The binder covered a largely hydrophobic patch of β-sheet on the Enterobacterales toxin YafO, together with a neighbouring helix and the surrounding loops. It was a 70-residue minibinder that laid its first helix across the patch and ran its fourth strand along the sheet's edge.

Target sequence: MEKWKNGGPLPPEFGSEGQWEDNRKLCDSFVYKIHIHLPDDPPWPPRLAVASRKSDNYLVYARHWLDPNKYQLISIMSPEAHALARTSYLAELERRAEEFQNT

Starting binder: MRFSELSDRDRRIVLLMLRINRYFNGGSDDFEVEDFSDRVYAARARDGEILAVVEVIDGQPFADPSYERR

Structure prediction before any mutation:
């Protein structure tokens, strides 16, 4: 199976993608979050645009600063991802993302 | 704690994270979950390759890339 980042189809679990734009350390470490549905969630409505597919579960990954084909899955934030993002959880994401950037 | 001892919800999240790894690294979703150590779970493919490892810390799953091959 080809990687999603190699032009594969959007996985059915994946919704809107973004960054914590107000968090410079995460942005500087190329950290991204994707709204996802869990296995028990109803599927995204087929007519709902991907950019509008929002949830309170985040898949977190980083893109490598030097190698555009290198990515690292970091974590799943669930439940209440928005609330979890207001805790020291983001510092843990920063540490793991920085470790990845040094590989 | 063994994978089978996790709550239903936590098991599902760990499985999801192990399966989602294929979208980033390629590979199969034909694997079994193995207890790697306390609160650390691996996806082992039929050929014996470790495809992904997840550690649960304070109830939250994190990828552990130190076990990845090459």
């Amino acid at each position: 199976m080809e990687k999603w980042k190699n032009g594969g189809p959007l996985p059915p679990e994946f919704g809107s993608e973004g960054q914590w734009e107000d968090n410079r350390k995460l942005c500087d470490s190329f950290v991204y979050k994707i709204h996802i549905h869990l296995p028990d969630d109803p599927p995204w409505p087929p007519r709902l645009a991907v950019a509008s597919r929002k949830s309170d579960n985040y898949l977190v990954y980083a893109r490598h600063w030097l190698d555009p084909n290198k990515y690292q899955l970091i974590s799943i934030m669930s439940p209440e991802a928005h609330a979890l993002a207001r805790t020291s959880y983001l510092a843990e994401l920063e540490r793991r993302a920085e470790e990845f950037q040094n590989t | 704690m063994r994978f089978s001892e996790l709550s239903d919800r936590d098991r599902r999240i760990v499985l999801l994270m192990l399966r989602i790894n294929r979208y980033f690294n390629g590979g199969s979703d034909d694997f079994e979950v193995e207890d790697f150590s306390d609160r650390v779970y691996a996806a082992r493919a039929r050929d014996g390759e470790i495809l992904a490892v997840v550690e649960v810390i304070d109830g939250q799953p994190f990828a552990d890339p130190s076990y990845e091959r090459r």

All structures and binding effects described here were computed, not measured. Each step made two substitutions in the parent, the best design up to that point.

The first step combined R12->G with E68->Y, and the modelled interface held level. Glycine gave up a salt bridge from the binder's helix to target D40, while the tyrosine, in a loop near the binder's end, reached target L73. Loss and gain may have cancelled, and neither substitution was kept.

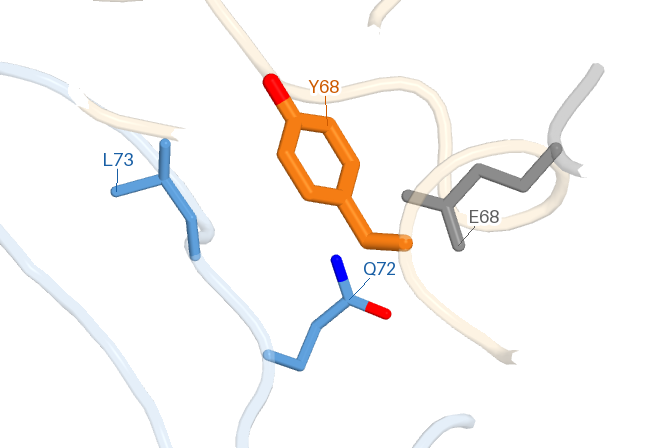
E68->Y near target Q72 and L73, with the old binder laid onto the new pose, the old side chain gray, the new one orange and target residues blue. Only one of the repeated predictions is pictured each time, with dashes for its possible hydrogen bonds; the description keeps to bonds found in a majority of the models.

R9->A with E55->D left the design about as likely to bind, by the model. Alanine lost the arginine's hydrogen bonds to target S78 and its contact with P79, while the aspartate, on the third strand, formed a salt bridge with target R96. The starting design remained the parent.

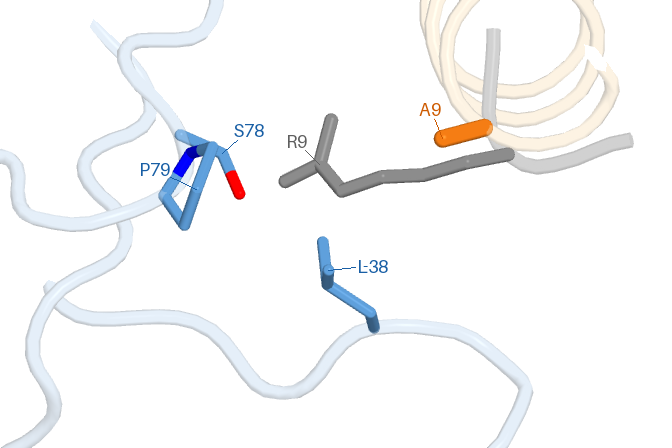
R9->A beside target L38, S78 and P79.

Next came Y23->E and P65->F, which made little difference to the modelled interface and were dropped. The tyrosine had rested against target P11 and F14, whereas glutamate only grazed the target's N-terminus. The loop phenylalanine may have compensated by reaching beyond target Q72 to E99 and F100.

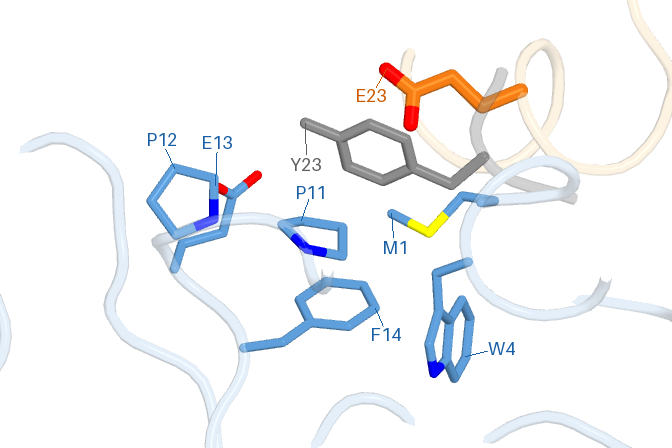
Y23->E with target M1, W4, P11, E13 and F14.

With N21->I and P61->E, the design became far less likely to bind, by the model. Binder N21 had only brushed target L73, but P61 had lain against target I76 and hydrogen-bonded through its backbone to S75. No reliable bound arrangement emerged, so there were no new contacts to interpret. Possibly the proline had helped shape the binding strand.

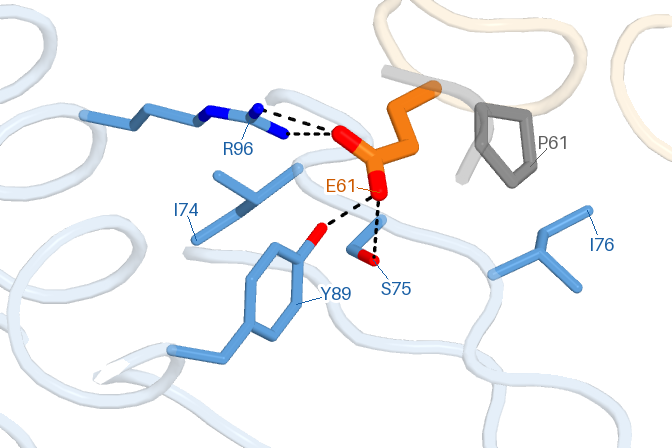
P61->E with target I74, S75, I76, Y89 and R96.

Y23->I and A63->L followed, and the modelled interface improved. Isoleucine shed the tyrosine's contacts with target P11, E13 and F14, and its backbone bonded to target M1 instead of W4. Leucine preserved the strand's backbone hydrogen bonds to target I74 and R96 while its side chain settled against L73, plausibly covering the hydrophobic sheet better than alanine could. Both were carried forward, though their separate effects were unknown.

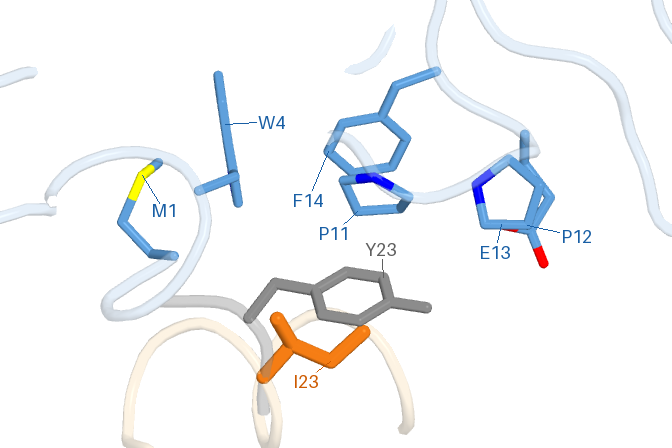
Y23->I with target M1, W4, P11, E13 and F14.

On this parent, V40->H and E68->L made binding more likely, by the model, and both were kept. Position 40, on the binder's second strand, had no lasting contact with the target before or after. Leucine replaced a hydrogen bond to target Q72 with nonpolar packing on the same residue. That may have spared the cost of stripping water from a charge, although an effect of histidine within the binder was also possible.

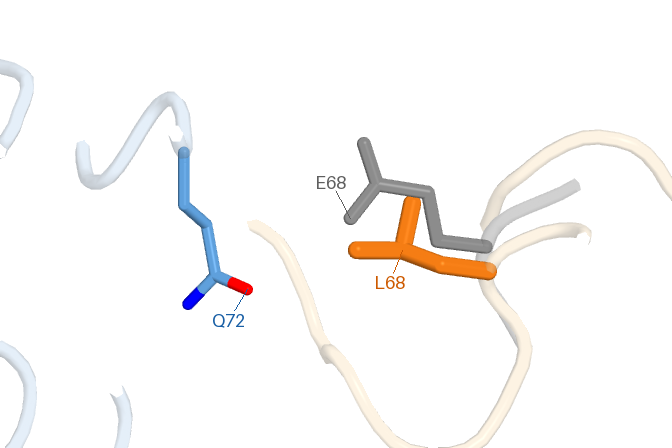
E68->L beside target Q72.

After F62->M and L68->A, the modelled interface deteriorated sharply. The phenylalanine had sat between target S75 and the helix residues Y89, E92 and R96. Methionine still reached that helix but lost S75, and alanine was too short to do more than graze target Q72. Thinner packing at either site could have been responsible.

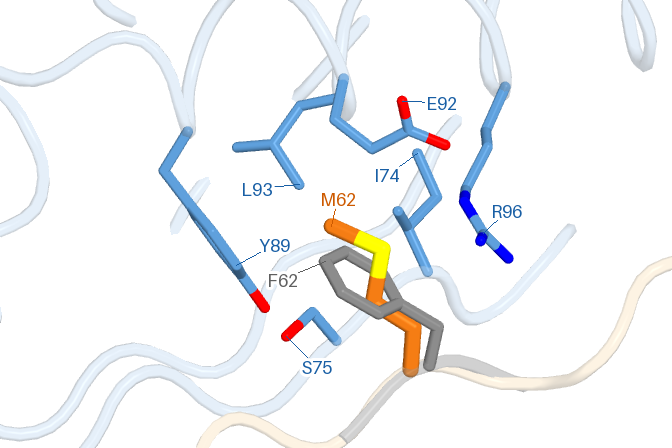
F62->M among target S75, Y89, E92, L93 and R96.

L16->Y with L68->Q left the modelled interface essentially unchanged, so the parent stood. Tyrosine kept the contact with target I76, added I36 and P39, and hydrogen-bonded to E13. Against that, glutamine scarcely met target Q72, and binder F24 lost target Y71 and Q72, perhaps offsetting the gain.

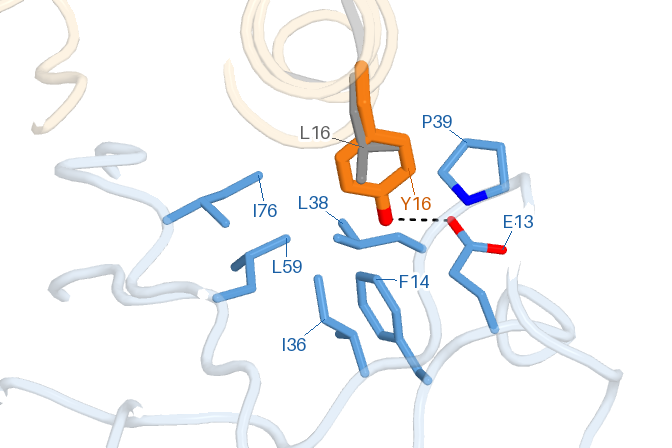
L16->Y among target E13, I36, P39 and I76.

Pairing I13->F with L68->H made the design much less likely to bind, by the model. Isoleucine had rested on target I76, but the phenylalanine lay against S78 instead, suggesting that a ring did not fit the original space. Histidine also made only glancing contact with target Y71 and Q72.

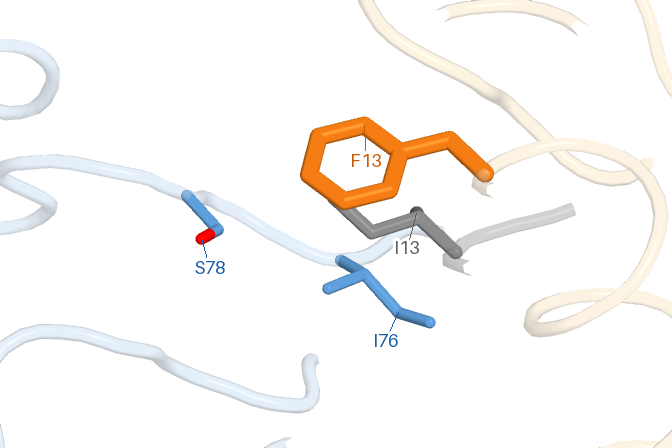
I13->F beside target I76 and S78.

R9->A and I20->L came next, and the modelled interface deteriorated. Alanine again lost target S78 and P79. Leucine skimmed several residues without reproducing isoleucine's packing on target F14 and L59. Since R9->A had been tolerated earlier, side-chain shape at position 20 was the likelier cause.

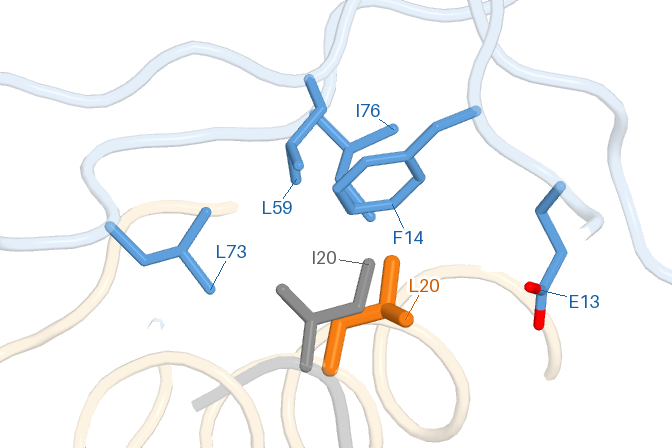
I20->L among target E13, F14, L59, L73 and I76.

With R12->E and F62->L, binding became far less likely, by the model. Glutamate removed the salt bridge to target D40 and put a negative charge in its vicinity. Leucine touched the same four target residues as phenylalanine, though perhaps less fully than a broad ring. The two effects could not be separated.

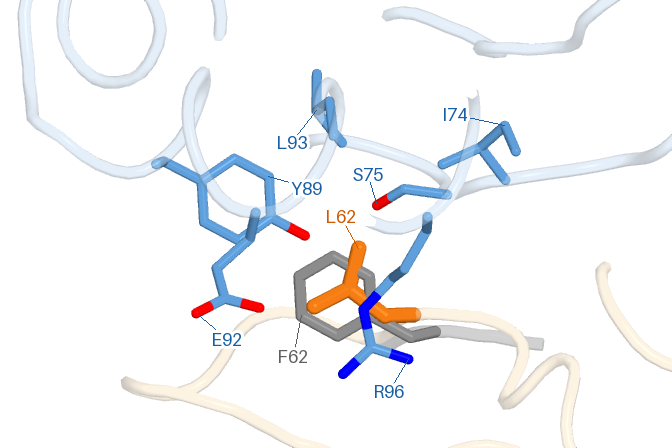
F62->L among target S75, Y89, E92 and R96.

Under L16->A and L63->A, the modelled interface deteriorated severely. Binder A16 hardly reached target I76, which the leucine had covered. Binder A63 retained the backbone hydrogen bonds and still met target L73. Two shortened side chains probably buried less hydrophobic surface, even with the strand pairing intact.

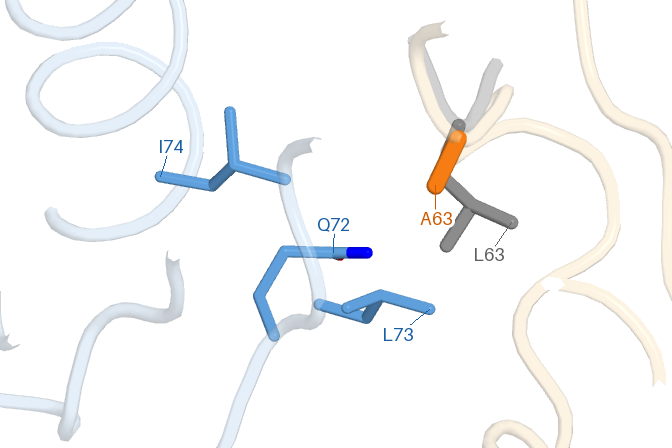
L63->A beside target Q72, L73 and I74.

R9->A together with I23->M left binding about as likely, by the model, and neither was adopted. The contacts with target S78 and P79 disappeared, while methionine kept the backbone bond to target M1 and extended to P11 and F14. Binder I20 meanwhile lost its own contact with target F14.

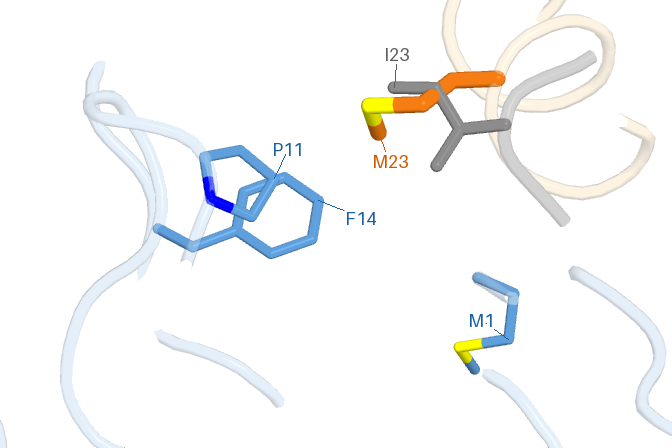
I23->M with target M1, P11 and F14.

At the same positions, R9->Q and I23->L kept the modelled interface level, and the parent stayed. Glutamine preserved a hydrogen bond to target S78, and leucine held the backbone bond to target M1 while touching F14. Both ends of the helix's contact stretch appeared accommodating.

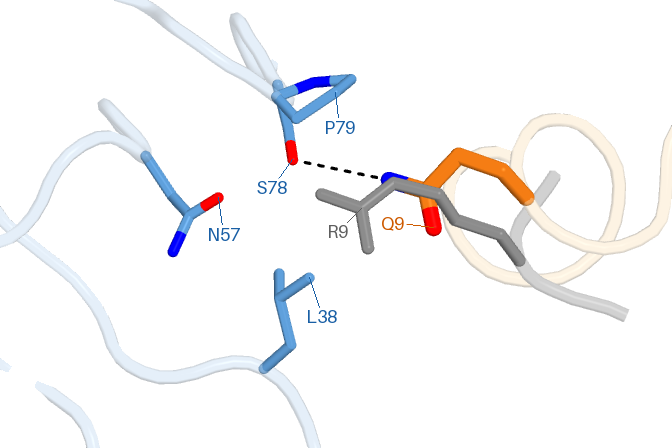
R9->Q near target L38, N57, S78 and P79.

Q60->D with L63->A made the design less likely to bind, by the model. Aspartate still lay against target Y89, although a charge may have suited that aromatic surface poorly. Alanine kept its backbone bonds but lost target L73. This second setback involving L63->A hinted that the leucine mattered, without isolating it.

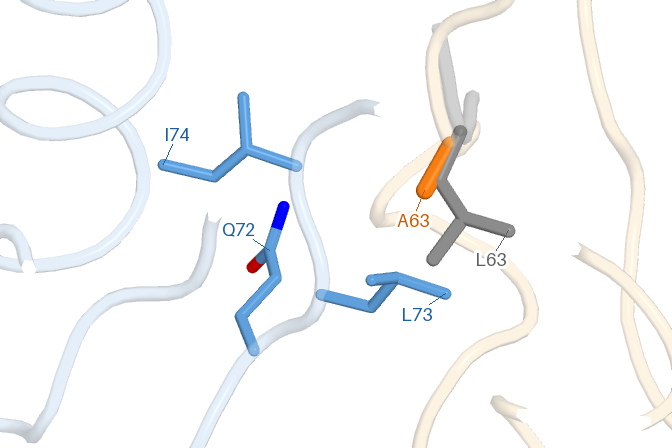
L63->A with target Q72, L73 and I74.

The next step introduced I20->K and E55->K, and the design was far less likely to bind, by the model. Binder K20 formed a salt bridge with target E13, but it lost F14 and brought a charged side chain against hydrophobic L59. Binder K55 placed a positive charge close to target R96, which the glutamate had lightly touched. A partly buried charge, repulsion or both could have accounted for the drop.

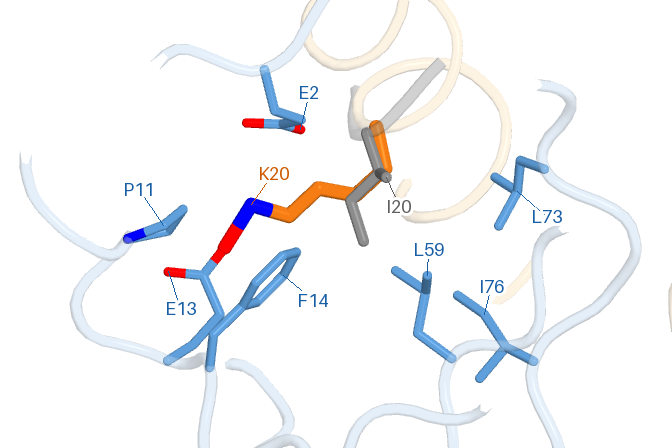
I20->K among target E13, F14, L59, L73 and I76.

When Q60->L was joined by P61->Y, the modelled interface deteriorated. Leucine maintained contact with target Y89, and tyrosine kept the backbone bond to target S75 while adding one to I76. The contacts did not explain the decline, though losing proline's rigidity may have contributed.

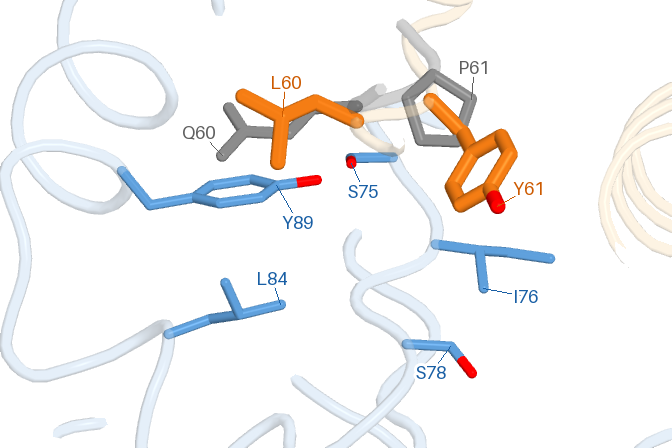
Q60->L and P61->Y with target S75, I76, S78, L84 and Y89.

Following M17->I and E55->Q, the modelled interface deteriorated steeply. Isoleucine met target L73, S75 and I76 just as methionine had, and glutamine hydrogen-bonded to target R96, so these contacts gave no clear reason. Elsewhere, binder R9 lost target P79 and binder F24 lost target Y71, hinting that the stiffer, β-branched isoleucine may have shifted the helix.

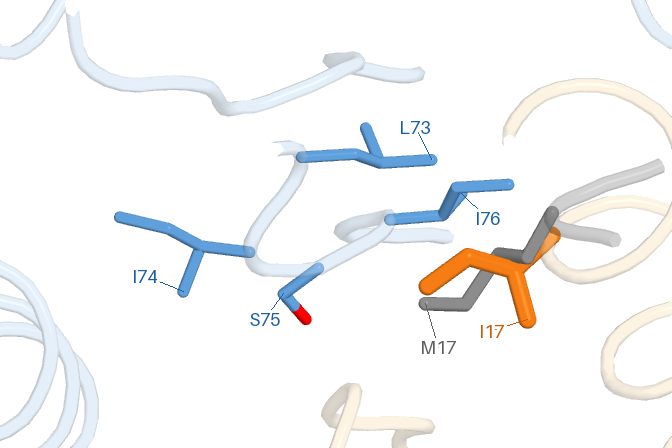
M17->I against target L73, I74, S75 and I76.

The best design overall was the parent made in the sixth step, carrying Y23->I, V40->H, A63->L and E68->L. By the model it was far more likely to bind than the starting design, and its interface was predicted with confidence.

Final binder: MRFSELSDRDRRIVLLMLRINRIFNGGSDDFEVEDFSDRHYAARARDGEILAVVEVIDGQPFLDPSYLRR

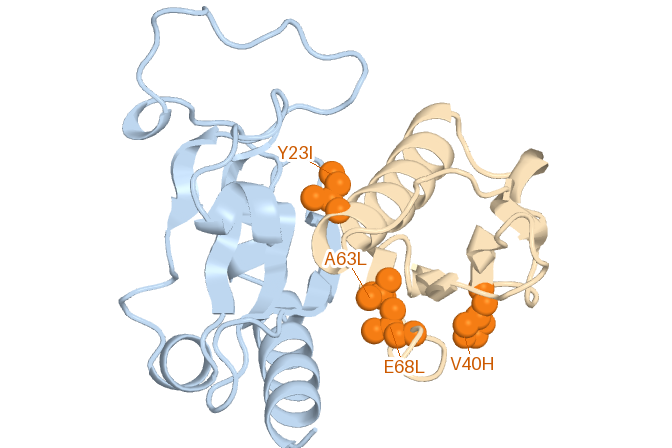
The whole final complex, with the target pale blue, the binder pale orange and the side chains that differ from the start as orange spheres.

Against this face of YafO, the predictions favored a hydrophobic helix on the sheet and a strand paired with its edge, although every preference was inferred from paired substitutions. On the binder's helix, I13, a large side chain at 16 and flexible M17 covered target I76. Binder I20 fitted against target F14 and L59, and binder F24, which was never varied, lay on target Y61, Y71 and L73. On the strand, the predictions favored proline at 61, phenylalanine at 62 against the target's helix, and leucine at 63 over target L73, with its backbone bonded to target I74. At the rim, the best design had leucine at 68 beside target Q72 and arginine at 12 opposite target D40, while positions 9 and 23 accepted several side chains. The changes to avoid, by the model, were shrinking or reshaping the central hydrophobic residues, replacing the proline at 61, putting a charge at 20, and setting like charges near target D40 or R96.